# Fitting a minibinder to a DUF6593 protein

How does a small protein grip a surface that is both charged and greasy? This site, on a DUF6593 domain-containing protein from Agaricales, mixes lysines and arginines with loops bearing nonpolar side chains. Charged groups give up water reluctantly unless they find partners, while nonpolar groups favor burial.

Target sequence: MEAYFDNKNNVLNAHIRTSYDDSVLYTVKSTSGFRGPRITILEDANPVLGQGSNRIVGAIHWKEKVFEVNGHRKPLAEIKRREGRIMHTTRYWRWGKERKEYEIRFDDDEWKATTDHGMSISARFEVSLRPHLFGKSKPPKFHLTTDTLEADEVFMILAFIYCEVKRQNRTNSGPTEGISAW

Starting minibinder, 67 residues: GLISEEEYLDWVDENVPDEEARAAAKELVRRYFAKLRAREARGEEVDDDDDDDLEDHLRRLLRRYEQ

Predicted complex (target, then binder):
Amino acid sequence: MEAYFDNKNNVLNAHIRTSYDDSVLYTVKSTSGFRGPRITILEDANPVLGQGSNRIVGAIHWKEKVFEVNGHRKPLAEIKRREGRIMHTTRYWRWGKERKEYEIRFDDDEWKATTDHGMSISARFEVSLRPHLFGKSKPPKFHLTTDTLEADEVFMILAFIYCEVKRQNRTNSGPTEGISAW
Amino acid sequence: GLISEEEYLDWVDENVPDEEARAAAKELVRRYFAKLRAREARGEEVDDDDDDDLEDHLRRLLRRYEQ
Repeated sequence: MEAYFDNKNNVLNAHIRTSYDDSVLYTVKSTSGFRGPRITILEDANPVLGQGSNRIVGAIHWKEKVFEVNGHRKPLAEIKRREGRIMHTTRYWRWGKERKEYEIRFDDDEWKATTDHGMSISARFEVSLRPHLFGKSKPPKFHLTTDTLEADEVFMILAFIYCEVKRQNRTNSGPTEGISAW
Repeated sequence: GLISEEEYLDWVDENVPDEEARAAAKELVRRYFAKLRAREARGEEVDDDDDDDLEDHLRRLLRRYEQ
């Protein structure tokens, strides 16, 4: 499945649309605090069984460091782990013990979620804005394999949003704002 | 588990043979931890995700000296 964020500058407040026919799959809404977002919710744009206009299927509680997937809340410490040595650290994401564990890495303006020690790509999240002489930039776009779509769709969307927001905050925040020390 | 400034400086001494690259890498480590201490002084929480930023910058720096 291929989908994109229709707000190329802000994944925290956008519609997620299928690339096939541009239909809205999810709405991403966020509240903000002084130090970035406070909560991000993922709403199903087409709720089943006519249970109202909006249905929250996922959330990121940024201050509390909690993910919510289909009404189940888990702390980031339970679903994200670090492994390895200095300069060889790997981040792994897993919603639960019975689920696949994904290695999520950023390279060349893209997040990749892989299994099998990096040999199987389960999901990608392209976040590059590449201005050309014509001034066009591309919207953020993600790709999920059929297996990932069936098993971990909401979890993967939240993980990609989390990772990208943290990456952007690392680039733009801290006491060295406006100083290129990195 | 956070990795300390001393651990990173020791890693640089042990793993970066080029003197110029080693000096630049140590300066990067010191600036990072100075920023981290400033954030803590403002009451900001620091977690293990912050190590990714330092290591990414170290990789980019060291790659430049390989060429």

Every structure and effect described here rests on a computed prediction of the interface, not on measurement. Each mutant is compared with its parent, the best design so far, and its mutations are kept only if it ranks higher.

## The nonpolar contacts of helices 2 and 3

What does Leu28Met do in the binder's second helix? It leaves the ranking about the same. Leu28 rests against target Trp182, whereas methionine finds no lasting partner, so that contact appears to matter little.

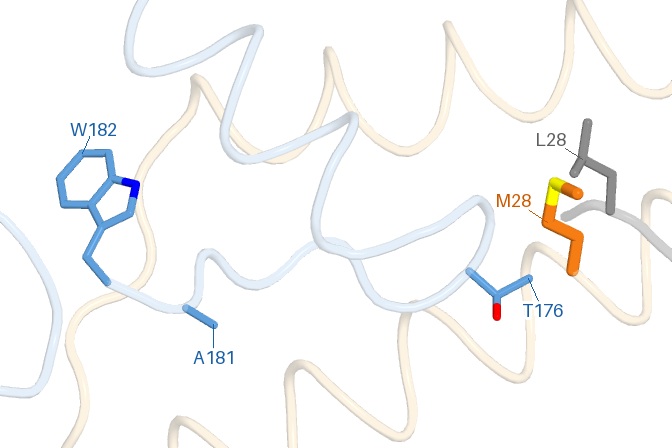
Leu28Met near target Thr176, Ala181 and Trp182, with the old side chain gray, the new one orange and target residues blue. Here and below, any dashes link polar atoms that lie close in one sampled model; only those that persist from model to model count as bonds in the text.

How do Tyr32Ile in helix 2 and Glu55Trp in helix 3 fare together? The mutant scores below the parent. Binder Tyr32 originally touches target Trp182, while Glu55 lies against target Met87 and hydrogen-bonds to its backbone and to Thr89. The mutant cannot be placed reliably, and neither mutation can be blamed alone.

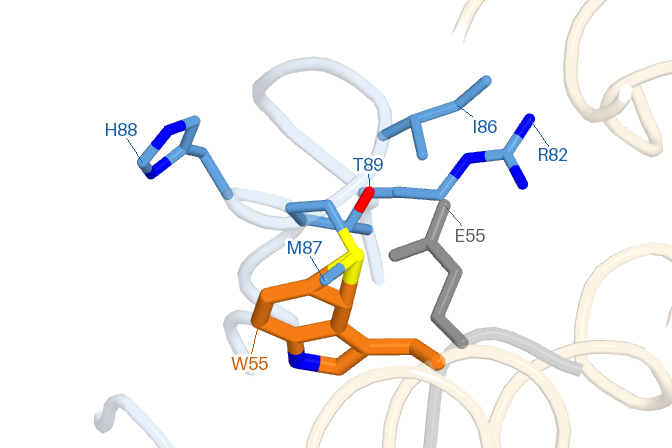
Glu55Trp with target Arg82, Ile86, Met87 and Thr89.

Does Leu58Ile, which moves a side-chain branch in helix 3, matter? It is predicted to be harmless, with no gain either. Both isomers contact target Met87, which seems to accept either shape.

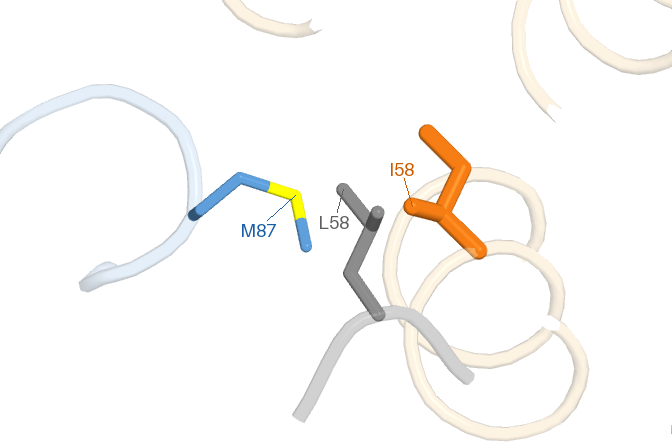
Leu58Ile beside target Met87.

## Around target Arg170 and Met87

What happens when Asp56Phe puts a ring in place of an acid in helix 3? The mutation is predicted to stabilize the complex and is kept. Asp56 has no consistent partner, but Phe56 lies against target Arg170 and Thr171, plausibly covering the carbon portions of these polar side chains. The binder also shifts, and its His57 leaves target Trp182.

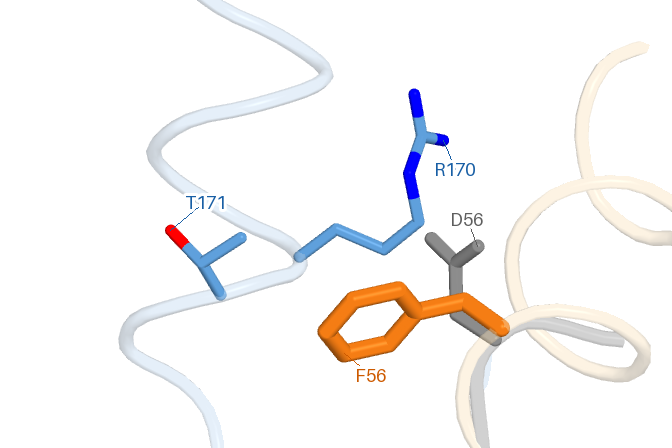
Asp56Phe with target Arg170 and Thr171, the old binder superimposed on the new pose.

What of Arg59Gly, one turn along the helix? It ranks higher and joins the parent. Arg59 contacts target Met87 and hydrogen-bonds to its backbone, while glycine only grazes it. Binder Asp48 now leans on target Arg91, and binder Glu55 on target Ile86, so removing the long side chain may let the helix settle better.

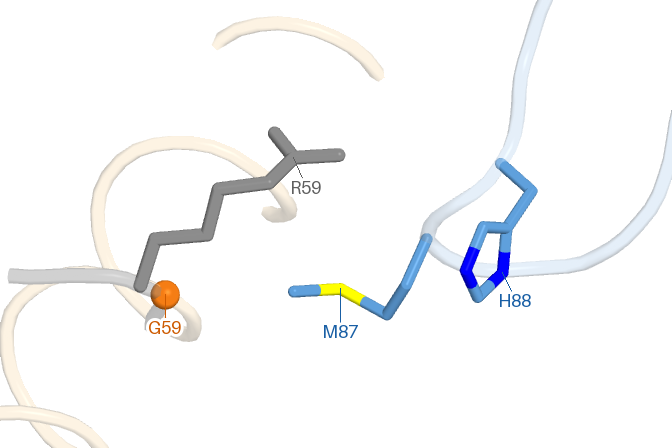
Arg59Gly beside target Met87 and His88.

Where does Trp11Met in helix 1, paired with Phe56Glu, leave the design? It falls far behind in the prediction. In the parent, Trp11 covers target Ile86 and Met87, and Phe56 covers target Arg170 and Thr171. With both rings gone, no dependable arrangement emerges, though the cost of each loss is unknown.

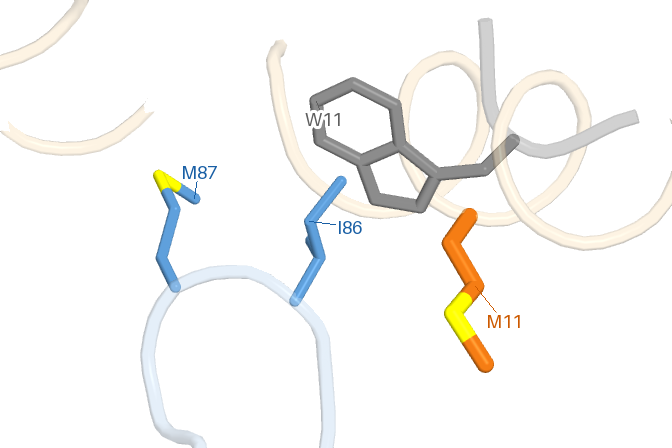
Trp11Met with target Ile86 and Met87.

How about Ile3Phe in the binder's opening loop, with Glu55Met? The pair scores above the parent, and both carry forward. Ile3 touches target Arg82 and Ile86; phenylalanine reaches Arg85 and Thr89 as well. Met55 gives up glutamate's salt bridge to target Arg82 and its hydrogen bond to the Met87 backbone, and rests on Ile86, Met87 and Thr89. Binder Gly1 and Asp52 pick up polar contacts with Arg82, though Asp48 and Asp49 lose some contacts. Broader nonpolar coverage may explain the gain, but the credit cannot be divided.

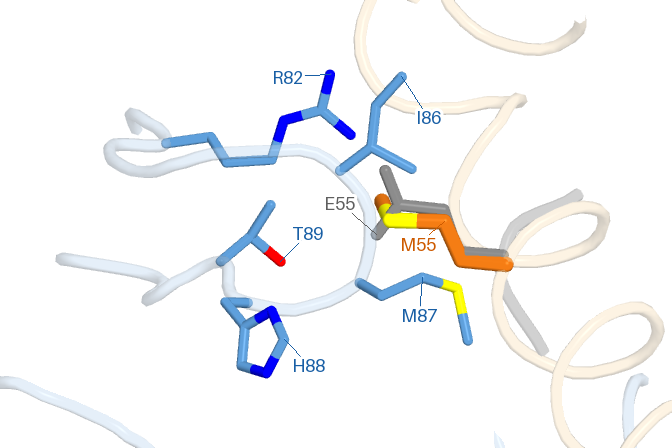
Glu55Met among target Arg82, Ile86, Met87 and Thr89.

## Helix 2 and the loop before it

What follows from Phe33Ala and Lys35Glu in helix 2? Together they are predicted to destabilize the complex severely. Position 33 has no regular target contact before or after. Lys35 touches target Thr176 and hydrogen-bonds to its backbone, whereas Glu35 meets Ile179 instead. Binder Phe3 also loses target Arg82, Arg85 and Ile86. The charge reversal, a loss of packing within the binder, or both could be responsible.

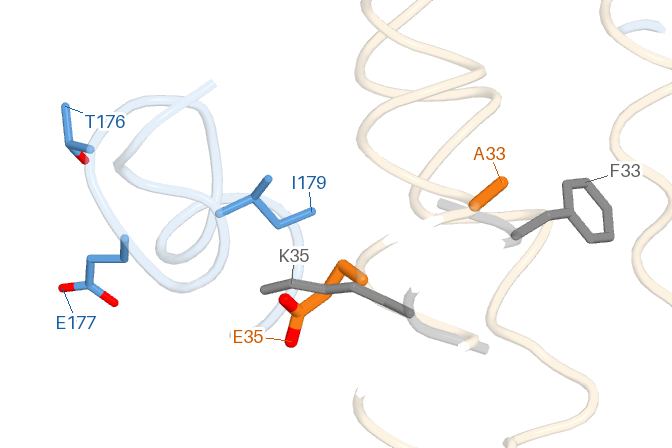
Lys35Glu and Phe33Ala with target Thr176, Glu177 and Ile179.

And Asp18Leu, in the loop between helices 1 and 2? This mutant ranks far lower. Asp18 has no lasting contact with the target, yet with leucine the binder's placement becomes uncertain. The contacts do not explain this; perhaps aspartate supports the binder's own fold.

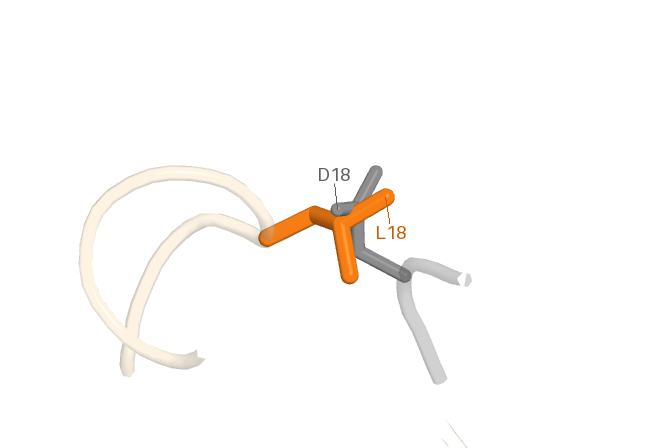
Asp18Leu superimposed on the parent's pose, with no target residue close enough to draw.

## Helix 3 and its neighbors

How does Phe56Val, a smaller nonpolar side chain, compare? It is predicted to be very harmful. Valine fails to keep the ring's contacts with target Arg170 and Thr171. Elsewhere, binder Gly1 and Phe3 lose target Arg82, which binder Leu2 now touches, and Leu28 loses target Pro175. Position 56 apparently needs reach or a flat face as well as nonpolar character, and valine's poor fit to helices may add to the cost.

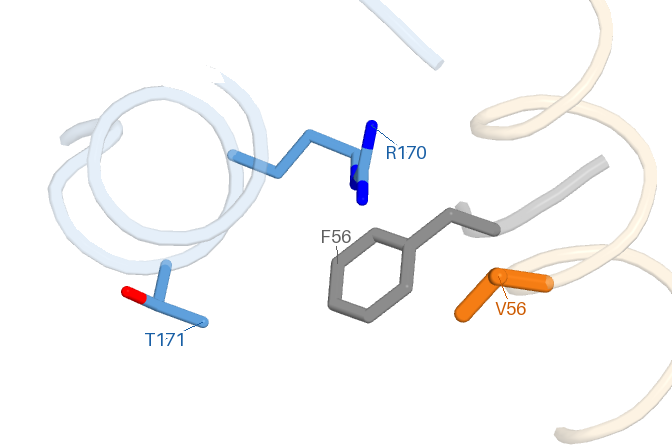
Phe56Val with target Arg170 and Thr171.

What do Tyr32Met and Glu45Ile do together? They come out ahead in the prediction and form the next parent. Position 32 trades target Ile179 for Pro175. In the loop before helix 3, Glu45 has no steady partner, but isoleucine nestles against target Glu64 and Lys65, probably along their carbon stems. Binder Asp48 gains backbone hydrogen bonds with target Arg82 and Arg91, while Leu58 eases away from target Met87. Either mutation could supply the benefit.

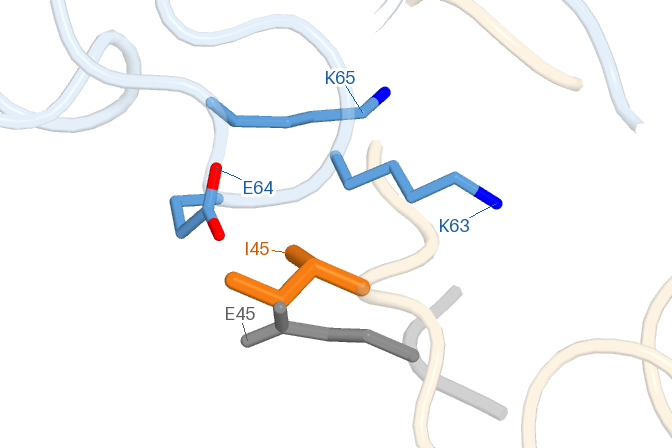
Glu45Ile beside target Lys63, Glu64 and Lys65.

What if Leu28Met returns alongside Leu58Asn? The mutant scores far below the parent. Leu28 now sits on target Pro175 and Leu58 merely brushes target Met87, but replacing both leaves no trustworthy placement. A polar asparagine might disturb the binder's core, although methionine's earlier neutrality comes from a different parent and does not clear it.

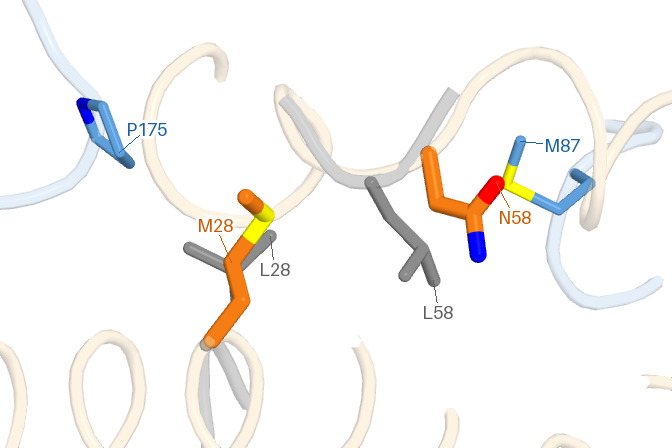
Leu58Asn and Leu28Met superimposed on the parent's pose, with target Met87 and Pro175.

How does the complex respond to Ile45Pro with Asp48Asn? The pair is predicted to destabilize it. Proline retains the contacts with target Glu64 and Lys65. Asparagine replaces aspartate's salt bridges to target Lys80 and Arg91 with hydrogen bonds and loses the backbone bond to Arg82. Lost charge is a plausible cause, but so is proline's rigid backbone, and new helix 2 contacts with target Thr176 and Ile179 do not compensate.

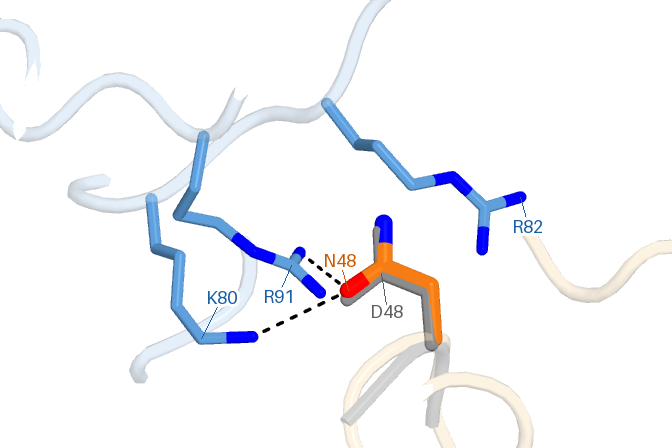
Asp48Asn with target Lys80, Arg82 and Arg91.

## The target loops bearing Pro175 and Ile86

Does Met32Arg change the picture? It ranks about level with the parent. Methionine's packing against target Pro175 gives way to a hydrogen bond to that residue's backbone, and binder Lys35 and His57 gain bonds to target Thr176 and Ser173. Such bonds compete with water, which may be why they bring no clear gain.

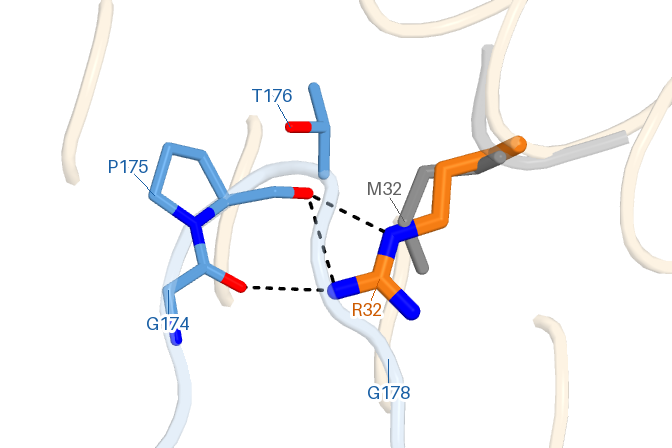
Met32Arg near target Gly174, Pro175, Thr176 and Gly178.

What is the effect of Tyr8Val in helix 1? It ranks much lower. Tyrosine lies against target Ile86, which valine scarcely reaches, and binder Met55 loses target Thr89. Despite new contacts from binder Lys35 and Leu58, a large side chain seems needed here.

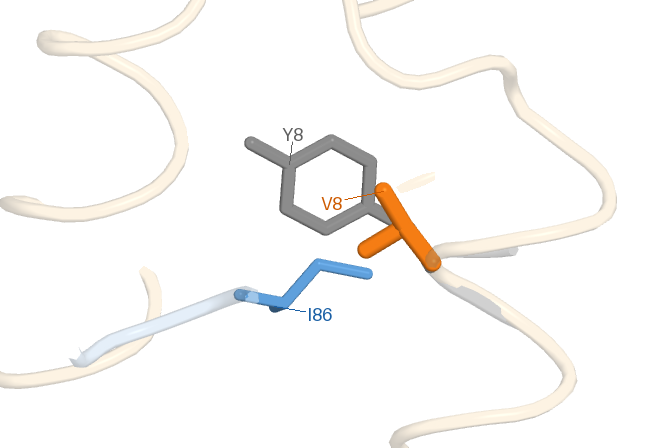
Tyr8Val beside target Ile86.

How does Arg60Tyr in helix 3 fare? It is predicted to be roughly neutral, so arginine stays. Arg60 hydrogen-bonds to the backbone of target Thr171 and Ser173, while tyrosine holds no steady contact. Some salt bridges rearrange too, and the lost hydrogen bonds appear dispensable.

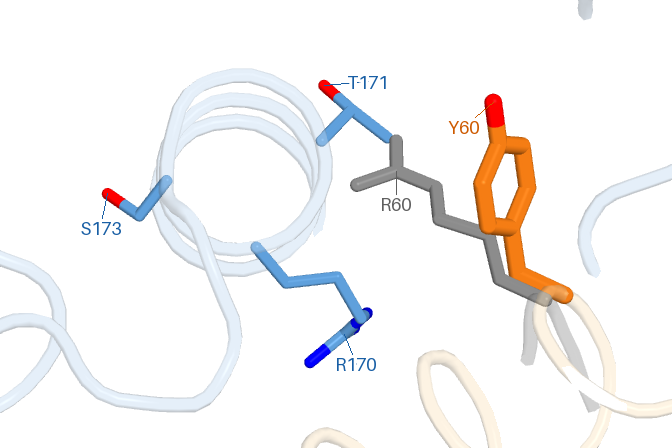
Arg60Tyr with target Arg170, Thr171 and Ser173.

## The whole interface

The best design carries Ile3Phe, Tyr32Met, Glu45Ile, Glu55Met, Asp56Phe and Arg59Gly. It ranks far higher than the start, and its interface is predicted with confidence.

Final sequence: GLFSEEEYLDWVDENVPDEEARAAAKELVRRMFAKLRAREARGEIVDDDDDDDLMFHLGRLLRRYEQ

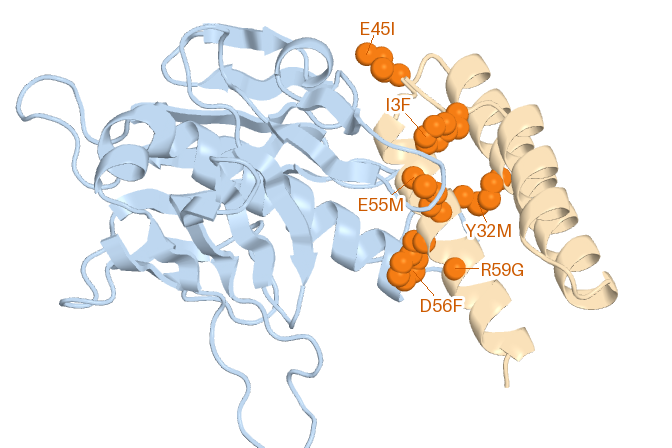
The final complex, with the target pale blue, the binder pale orange and side chains that differ from the start as orange spheres.

The predictions favor large nonpolar side chains around target Ile86 and Met87, supplied by binder Phe3, Tyr8, Trp11 and Met55, and a ring at binder position 56 against target Arg170 and Thr171. Single mutations support Tyr8, Phe56 and glycine over arginine at 59; the evidence for Phe3, Trp11, Ile45 and Met55 comes only from pairs. The binder's acidic stretch, Asp47 to Asp53, complements target Lys65, Lys80, Arg82, Arg91 and Arg170 in the model, and its charge looks worth preserving.

Binder positions 32 and 60 allow some variety. The predictions argue against shrinking Tyr8 or Phe56 to valine and against leucine at 18, even though that position lies away from the target. Tryptophan at 55, glutamate at 35, alanine at 33, proline at 45 and asparagine at 48 or 58 deserve caution, since each appears only in a pair that ranks lower.